The starting design, an 81-residue minibinder, lay with its first and third helices against a largely hydrophobic helical surface of the protein GrpE.

Target sequence: MLKKQKISKDLSIDQLKEQLARSRADYQNLEKRIDQQRQLFITLATSTIISKMIEILDDLYLTQSHLKDQGLEIAINKFIAVLKAEGLEEIPADSQEFDPNLMECLEVQKGNQNQVLEVKKKGYKLNGQVIRPAQVVVGKQSN

Starting binder sequence: MSPAETLIKLIKKLIKAFKKGSRDQIEKTVKAAIPILKKLAKQVKDEIDSDDDDSGSLKSILDIIEALIKLLESVLKILSN

Structure prediction before any mutation:
């Protein structure tokens, strides 16, 4: 009787220790999952922010083409440098052969076959992925 | 509510102002945006100080916000001439 009760008490304590260890492990796994989801969300938000910044850059380049202010030019270049440090790259399109993986053809005009004649809107990659294709005018030779 | 969501909303307002706004509307939008961005930078900096494990990603957001502030301050100076 006393020996059975002591063994039963010890088994109950061992069951509680095992439940506590399992609960701690489950809590740690949940924290890791939450951290992974948070990191993914921050990455997507950063990419979205950079994509919107490119739209601001288009309008500022247009404004600078009219104002030709040296202070604004320096500020734009510093801003671009920060975006480049985050993995932004401009897609080279001027005088390049049209590449549908990197570029979107807006118009076809008379000119050298399949050559980019004009860049209407700059294209960009972020960390190697195209986030906006260059928007271009492509040449087509007449008969 | 989150710093990223607030930043995205503010950027959308700036884009609208630059695309379609008059000089006066751009100036008003930029003037209003600068203090909001400065508050956001402080919030992100405070989070970096309290959470070492995520400091790399939050630092990237902070650098972008600070660069945007400097850019908008330059725009405002030009519009005030």
């Amino acid at each position: 009787m006393l020996k059975k009760q002591k063994i039963s008490k010890d088994l109950s304590i061992d069951q509680l220790k095992e439940q506590l260890a399992r609960s701690r492990a489950d809590y740690q796994n949940l924290e890791k999952r939450i951290d992974q989801q948070r990191q993914l969300f921050i990455t997507l938000a950063t990419s979205t922010i950079i994509s919107k910044m490119i739209e601001i850059l288009d309008d500022l380049y247009l404004t600078q083409s009219h104002l030709k202010d040296q202070g604004l030019e320096i500020a734009i270049n510093k801003f671009i440098a920060v975006l480049k440090a985050e993995g932004l790259e401009e897609i080279p399109a001027d005088s390049q052969e049209f590449d549908p993986n990197l570029m979107e053809c807006l118009e076809v005009q008379k000119g050298n076959q399949n050559q980019v004649l004009e860049v209407k809107k700059k294209g960009y990659k972020l960390n190697g992925q195209v986030i906006r294709p260059a928007q271009v005018v492509v040449g087509k030779q007449s008969n | 509510m989150s710093p990223a969501e607030t930043l995205i909303k503010l950027i959308k307002k700036l884009i609208k102002a630059f695309k379609k706004g008059s000089r006066d509307q751009i100036e008003k939008t930029v003037k209003a945006a600068i203090p909001i961005l400065k508050k956001l930078a402080k919030q992100v900096k405070d989070e970096i100080d309290s959470d070492d494990d995520d400091s790399g990603s939050l630092k990237s957001i902070l650098d972008i916000i600070e660069a945007l502030i400097k850019l908008l301050e330059s725009v405002l100076k030009i519009l005030s001439n």

On the binder's first helix, Leu7, Ile8, Ile11, Ile15 and Phe18 covered the target from Thr48 to Leu60. On its third helix, Ile64, Ala67, Leu68, Leu71 and Ile78 met a patch that included target Met53, Leu72, Phe79 and Val82. Binder Asp51 and Asp54, in a loop, formed salt bridges with target Arg38, while binder Asp54 and Asp63 lay near the like charges of target Asp35 and Glu86, respectively. All structures and effects described here were computed, and none was confirmed by experiment. Each mutant was built on the best design so far, the baseline, and compared with it.

Leu7Trp with Phe18Trp seemed to diminish predicted affinity. Binder Leu7 had rested on target Ile49, and Phe18 on target Ile56, Asp59 and Leu60. The mutant could not be placed reliably. Tryptophan preserves hydrophobic character but adds bulk, so crowding at either site was a possible cause.

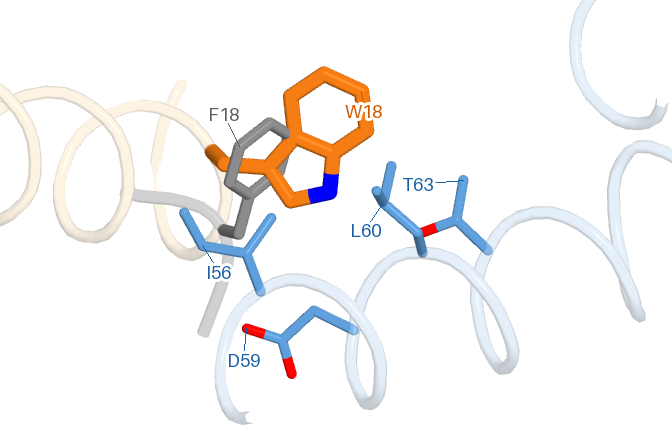
Phe18Trp is shown with target Ile56, Asp59, Leu60 and Thr63, with the old side chain gray, the new one orange and target residues blue. Each close-up shows one of several predicted models, with close polar atoms joined by dashes; the text follows the consensus of the predictions, so the two can differ.

Leu68Tyr was worth a look because it impaired predicted binding. Leu68, on the third helix, had nestled against target Met53 and Phe79. No dependable binding mode emerged with tyrosine, whose larger ring and hydroxyl may have fitted poorly between these nonpolar side chains.

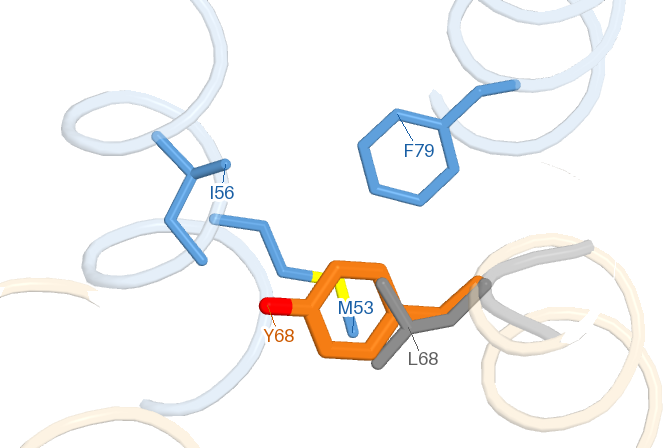
Leu68Tyr is shown with target Met53, Ile56 and Phe79.

Asp51Glu with Leu68Gln, when placed in the baseline, appeared unfavorable to modelled binding. The first replacement lengthened the acid that had paired with target Arg38, and the second put a polar amide where leucine had met target Met53 and Phe79. Burying that amide was a plausible cost, but the complex was uncertain and the two effects were inseparable.

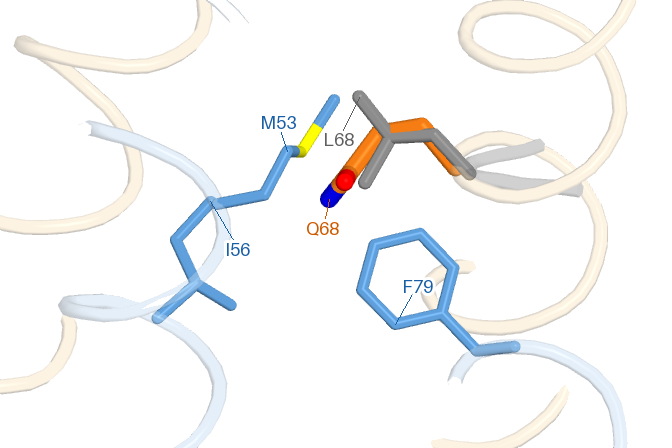
Leu68Gln, laid onto the earlier design's pose, is shown with target Met53, Ile56 and Phe79.

The Ile11Gln and Phe18His mutant lost predicted affinity. Binder Ile11 had contacted target Lys52 and Met53, while Phe18 had covered the patch around target Ile56. Both replacements made the first helix's binding face more polar, which probably weakened hydrophobic packing, although the new contacts could not be established.

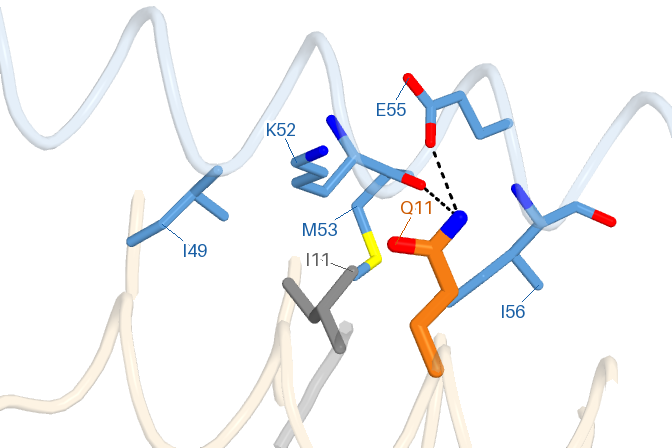
Ile11Gln is shown with target Ile49, Lys52, Met53, Glu55 and Ile56.

With Ala4Thr and Leu7Ala, the binder was expected to bind about equally well. Its Ala4 had only grazed target Ala45, whereas Leu7 had leaned on target Ile49. The result hinted that a large side chain was dispensable at position 7, but the mutant's placement was doubtful, and the baseline was retained.

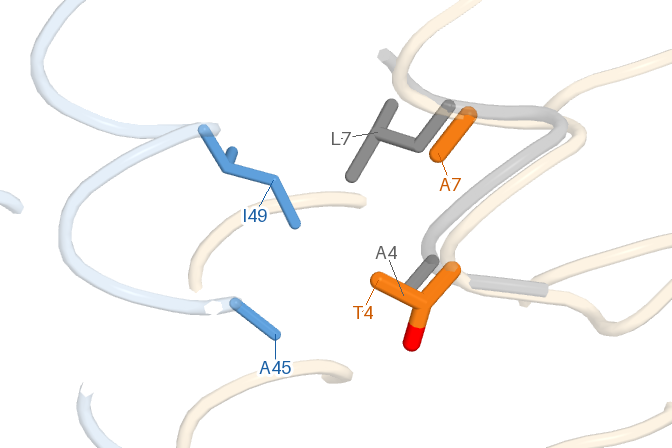
Ala4Thr and Leu7Ala are shown with target Ala45 and Ile49.

Leu14Lys seemed to reduce computed affinity. Binder Leu14 had made only slight contact with target Ile56, and the mutant had no trustworthy pose. A charge beside that hydrophobic residue may have been costly, or the leucine may have supported the binder's own fold.

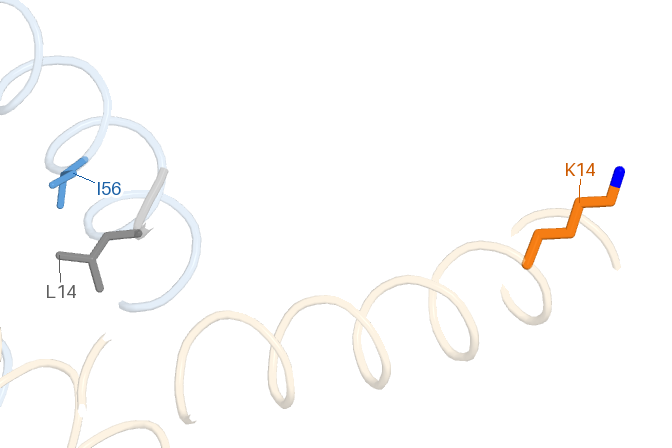
Leu14Lys, laid onto the earlier design's pose, is shown with target Ile56.

Phe18Lys with Ile78Val merited a look because the pair weakened predicted binding. Lysine might have paired with target Asp59, but it removed the ring that had covered target Ile56 and Leu60. Valine shortened a side chain that had reached target Asp69 and Leu72. Either loss could have mattered, and the geometry remained unresolved.

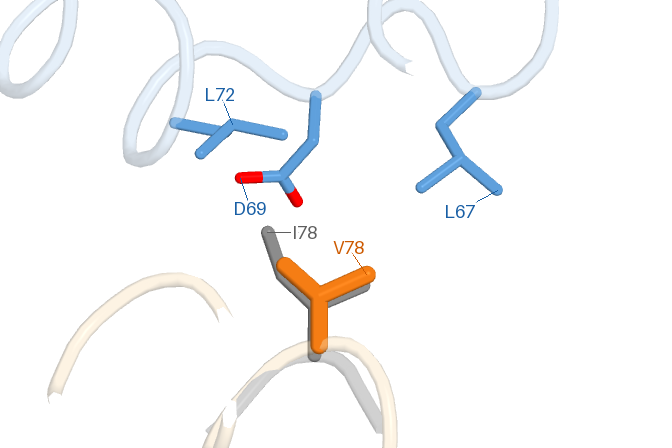
Ile78Val is shown with target Leu67, Asp69 and Leu72.

It seemed that Ile11Leu with Lys19His was favorable to predicted binding. Binder Leu11 kept the isoleucine's contacts with target Lys52 and Met53 and also reached Ile49, perhaps because leucine branches farther from the backbone. Binder Lys19 had lain against target Asp59, and His19 made a backbone hydrogen bond to it. Neither replacement could be credited alone, and both entered the new baseline.

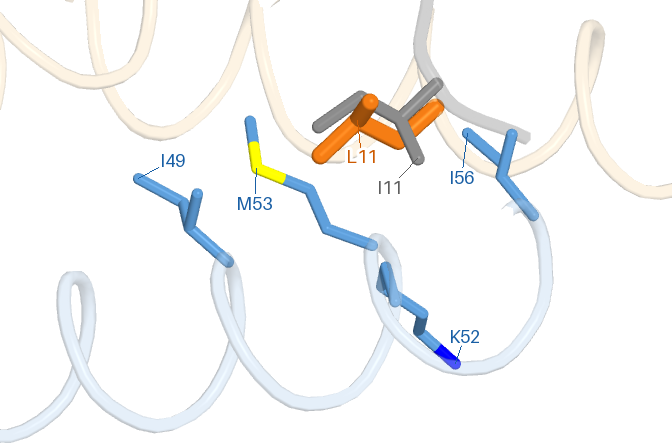
Ile11Leu is shown with target Ile49, Lys52, Met53 and Ile56.

The His19Ser mutant lost a large amount of predicted affinity. Histidine had supplied the backbone hydrogen bond to target Asp59, and no reliable complex was obtained with serine. A backbone bond alone did not readily explain such sensitivity to the side chain, though serine's small size or weaker helix preference may have contributed.

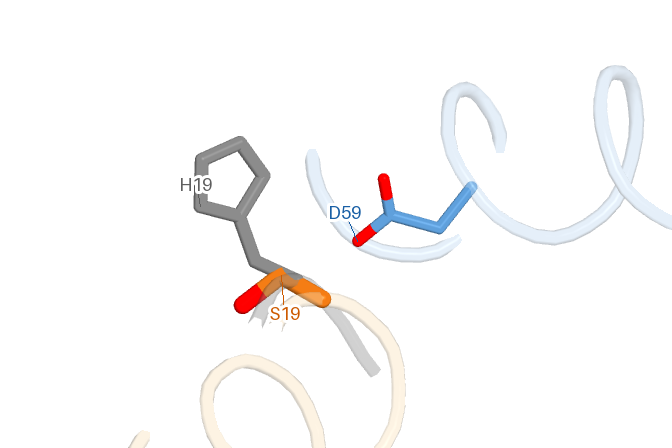
His19Ser is shown with target Asp59.

When Phe18Ala and Ser74Ala were made, the binder was predicted to bind less well. Ala18 merely brushed target Asp59 and lost the ring's contacts with Ile56 and Leu60. Binder position 74 touched target Ala75 lightly both before and after. The lost hydrophobic cover at position 18 was therefore the likelier cause, although it was not tested alone.

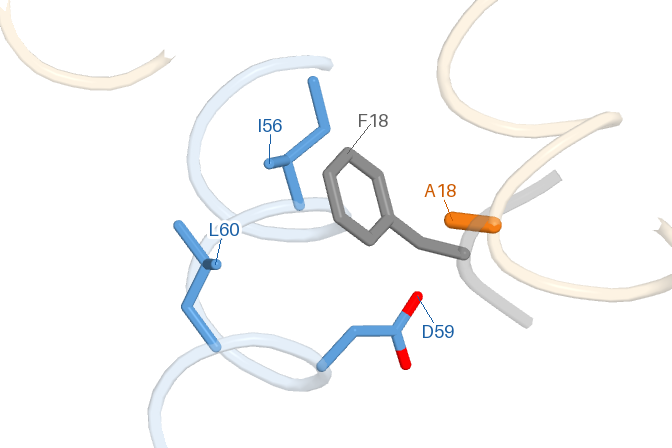
Phe18Ala is shown with target Ile56, Asp59 and Leu60.

Leu11Tyr with Asp54Pro seemed to diminish modelled affinity sharply. Binder Leu11 had fitted among target Ile49, Lys52 and Met53, while loop residue Asp54 had no stable target contact in this baseline. Tyrosine may have overfilled its site, or proline may have distorted the loop, but the pose was too uncertain to tell.

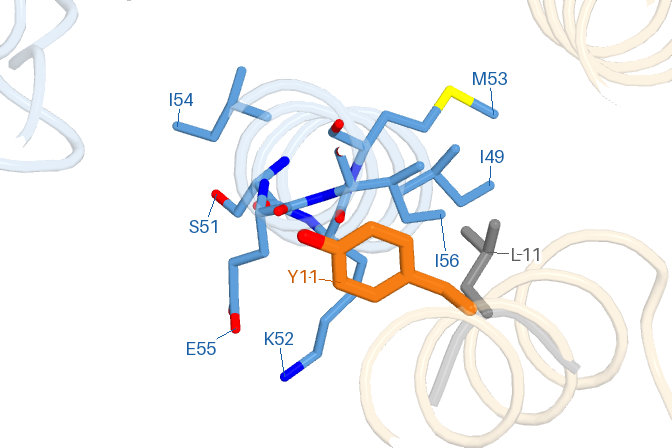
Leu11Tyr, laid onto the earlier design's pose, is shown with target Ile49, Ser51, Lys52, Met53, Ile54, Glu55 and Ile56.

Leu7Phe with Ile78Tyr was worth examining because it severely impaired predicted binding. The replacements put rings at opposite ends of the interface, where aliphatic side chains had met target Ile49 and target Asp69 and Leu72, respectively. The mutant found no well-defined position, possibly because one or both rings kept the helices from seating.

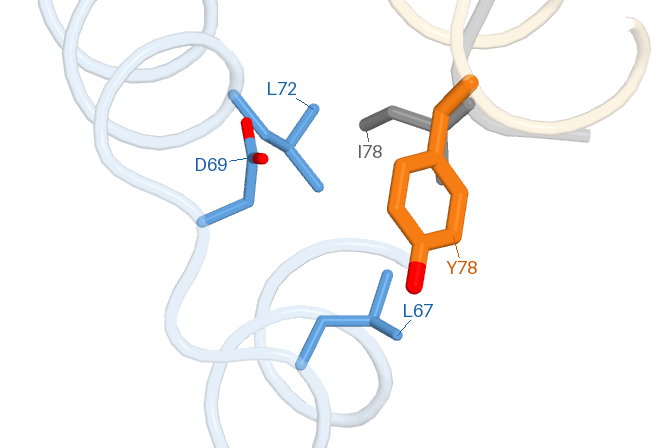
Ile78Tyr, laid onto the earlier design's pose, is shown with target Leu67, Asp69 and Leu72.

Phe18Met with Leu71Thr, introduced into the baseline, appeared highly unfavorable to computed binding. Binder Leu71 had filled a hollow lined by target Leu60, Ala75, Ile76 and Phe79, for which threonine was probably too short and polar. Methionine also replaced the rigid ring over target Ile56 with a flexible chain. The resulting contacts could not be assigned.

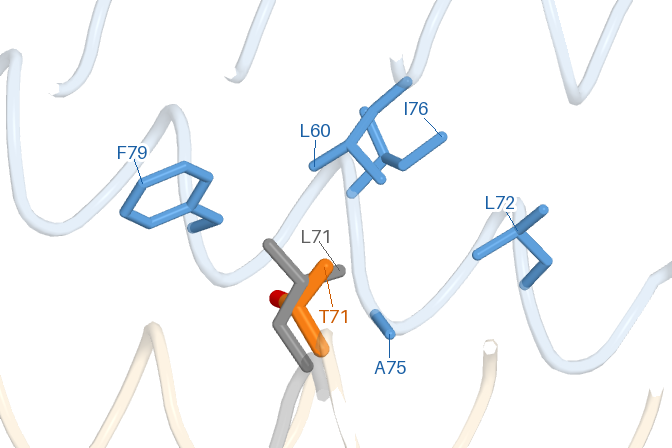
Leu71Thr is shown with target Leu60, Leu72, Ala75, Ile76 and Phe79.

The Asp63Thr mutant gained predicted affinity. Binder Asp63 had held a negative charge close to target Glu86, whereas the neutral threonine only skimmed Val82 and Glu86. Elsewhere, binder Leu58 gained contact with target Ile42, and binder Ile64 with target Leu83. Relief of charge repulsion probably let the third helix settle more closely, and this mutant became the baseline.

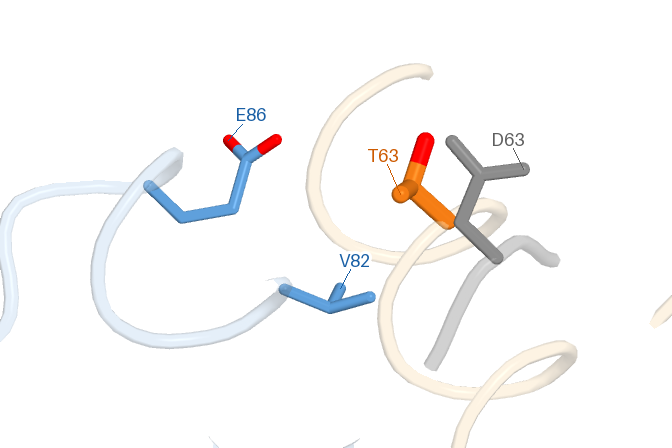
Asp63Thr is shown with target Val82 and Glu86.

With Ile61Thr and Leu71Phe, the binder was expected to bind far worse. Its Ile61 had lightly touched target Thr46 and Ile49, and Leu71 had occupied the hollow beside target Phe79. No credible arrangement was obtained. Phenylalanine may have been too bulky for the hollow, although the added polarity at position 61 could also have been responsible.

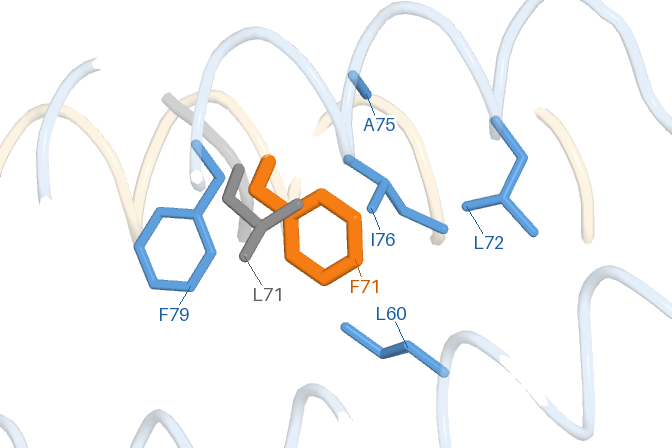
Leu71Phe is shown with target Leu60, Leu72, Ala75, Ile76 and Phe79.

Val75Ser seemed to lower predicted affinity greatly. Both valine and serine made only marginal contact with target Leu60 and Leu72, but binder Phe18 lost its packing against target Ile56. This suggested an indirect role, in which the nonpolar valine on the third helix helped position the ring on the first.

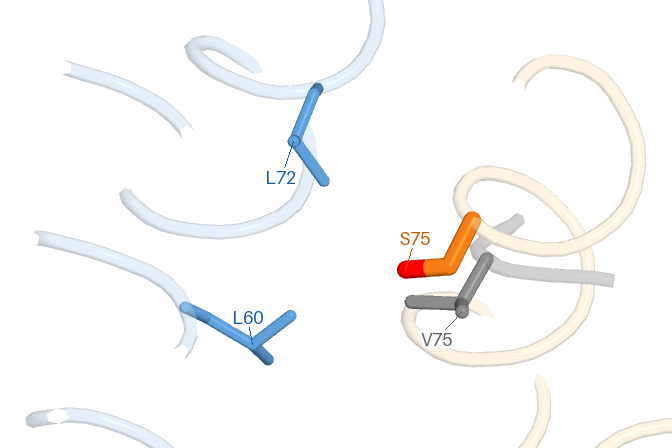
Val75Ser is shown with target Leu60 and Leu72.

Leu7Phe with Ile61Ala deserved a look because it strongly impaired modelled binding. Binder Phe7 kept target Ile49 and added Leu44 and Met53, while Ala61 met target Leu44 instead of grazing Thr46 and Ile49. Binder Ile8 moved from target Thr48 to Lys52, and binder Thr63 settled against target Val82. However, binder Glu47 lost a salt bridge to target Arg38, and binder Leu58 left target Ile42. The new contacts apparently came with a costly rearrangement.

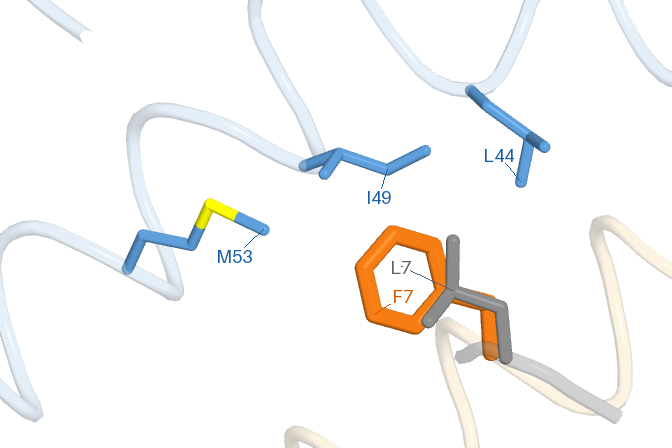
Leu7Phe is shown with target Leu44, Ile49 and Met53.

It seemed that Leu68Val with Leu71Val was very unfavorable to predicted binding. Both leucines had contacted target Phe79, with Leu68 also meeting Met53 and Leu71 filling the adjacent hollow. Valine is shorter and less suited to helices, so lost reach or a less stable third helix was plausible, but the mutant's orientation was undetermined.

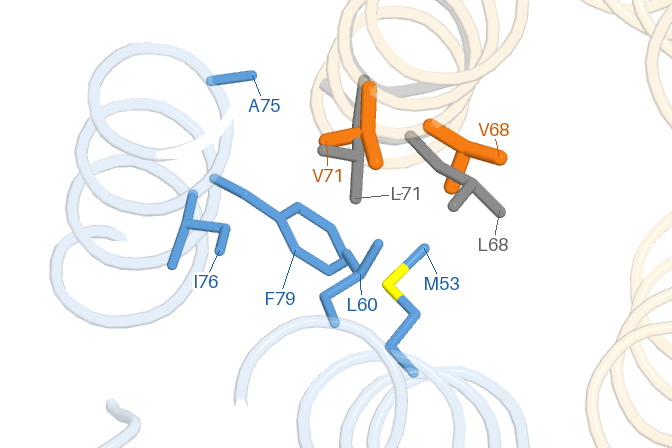
Leu68Val and Leu71Val are shown with target Met53, Leu60, Ala75, Ile76 and Phe79.

The Thr6Gln and Leu68Ala mutant gained computed affinity. Binder position 6 had no persistent target contact before or after, and Ala68 only brushed target Met53 and Phe79, against which leucine had packed. Binder Glu5 gained contact with target Phe41, while binder His19 lost its hydrogen bond to target Asp59. These contacts did not clearly explain the gain. A small, helix-favoring alanine may have eased the fit, or glutamine may have stabilized the first helix. Both replacements were carried forward.

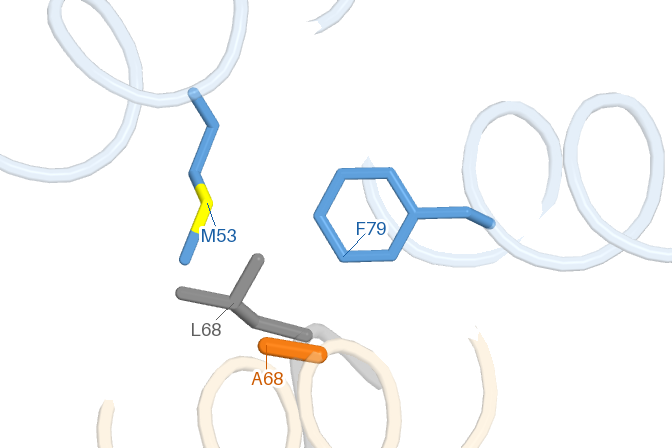
Leu68Ala is shown with target Met53 and Phe79.

That mutant was the best design overall. It carried Thr6Gln, Ile11Leu, Lys19His, Asp63Thr and Leu68Ala, had a confidently modelled interface, and was predicted to bind far better than the starting design.

Final binder sequence: MSPAEQLIKLLKKLIKAFHKGSRDQIEKTVKAAIPILKKLAKQVKDEIDSDDDDSGSLKSILTIIEAAIKLLESVLKILSN

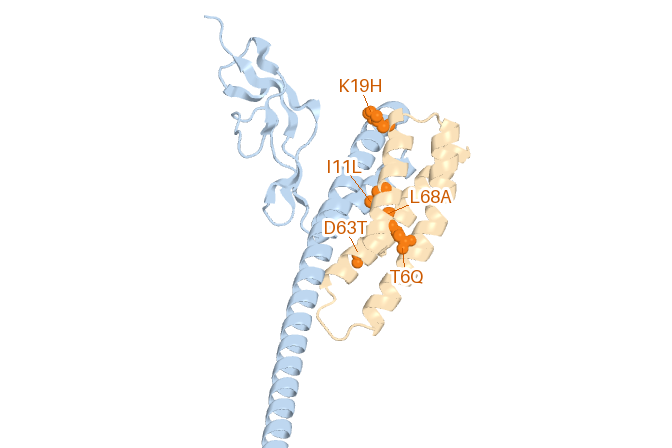
The whole final complex is shown with the target pale blue, the binder pale orange and the side chains that differ from the start as orange spheres.

Taken together, the predictions favored a close-fitting, mostly aliphatic face on two helices. On the first, binder Ile8, Leu11, Leu14 and Ile15 covered the target from Ala45 to Ile56, and Phe18 lay over target Ile56 and Leu60. On the third, binder Ile64 met target Ile50 and Met53, Leu71 filled the hollow beside target Phe79, and Ile78 reached target Leu72, with Val75 apparently providing support. Every mutant that changed Phe18 or Leu71 fared worse, although each carried a second replacement. Binder position 68 accepted leucine or alanine, whereas mutants with tyrosine, glutamine or valine there bound less well in the models.

At the edges, the predictions favored neutral threonine over aspartate at binder position 63, facing target Glu86, and histidine over serine at position 19, near target Asp59. The best design also kept the salt bridge from binder Asp51 to target Arg38 and the hydrogen bond from binder Ser60 to target Glu86. The predictions argued against polar or charged residues at binder positions 14 and 75 and, less directly, against polar residues at 11, 18 and 71 and added aromatic bulk at 7, 11, 71 and 78.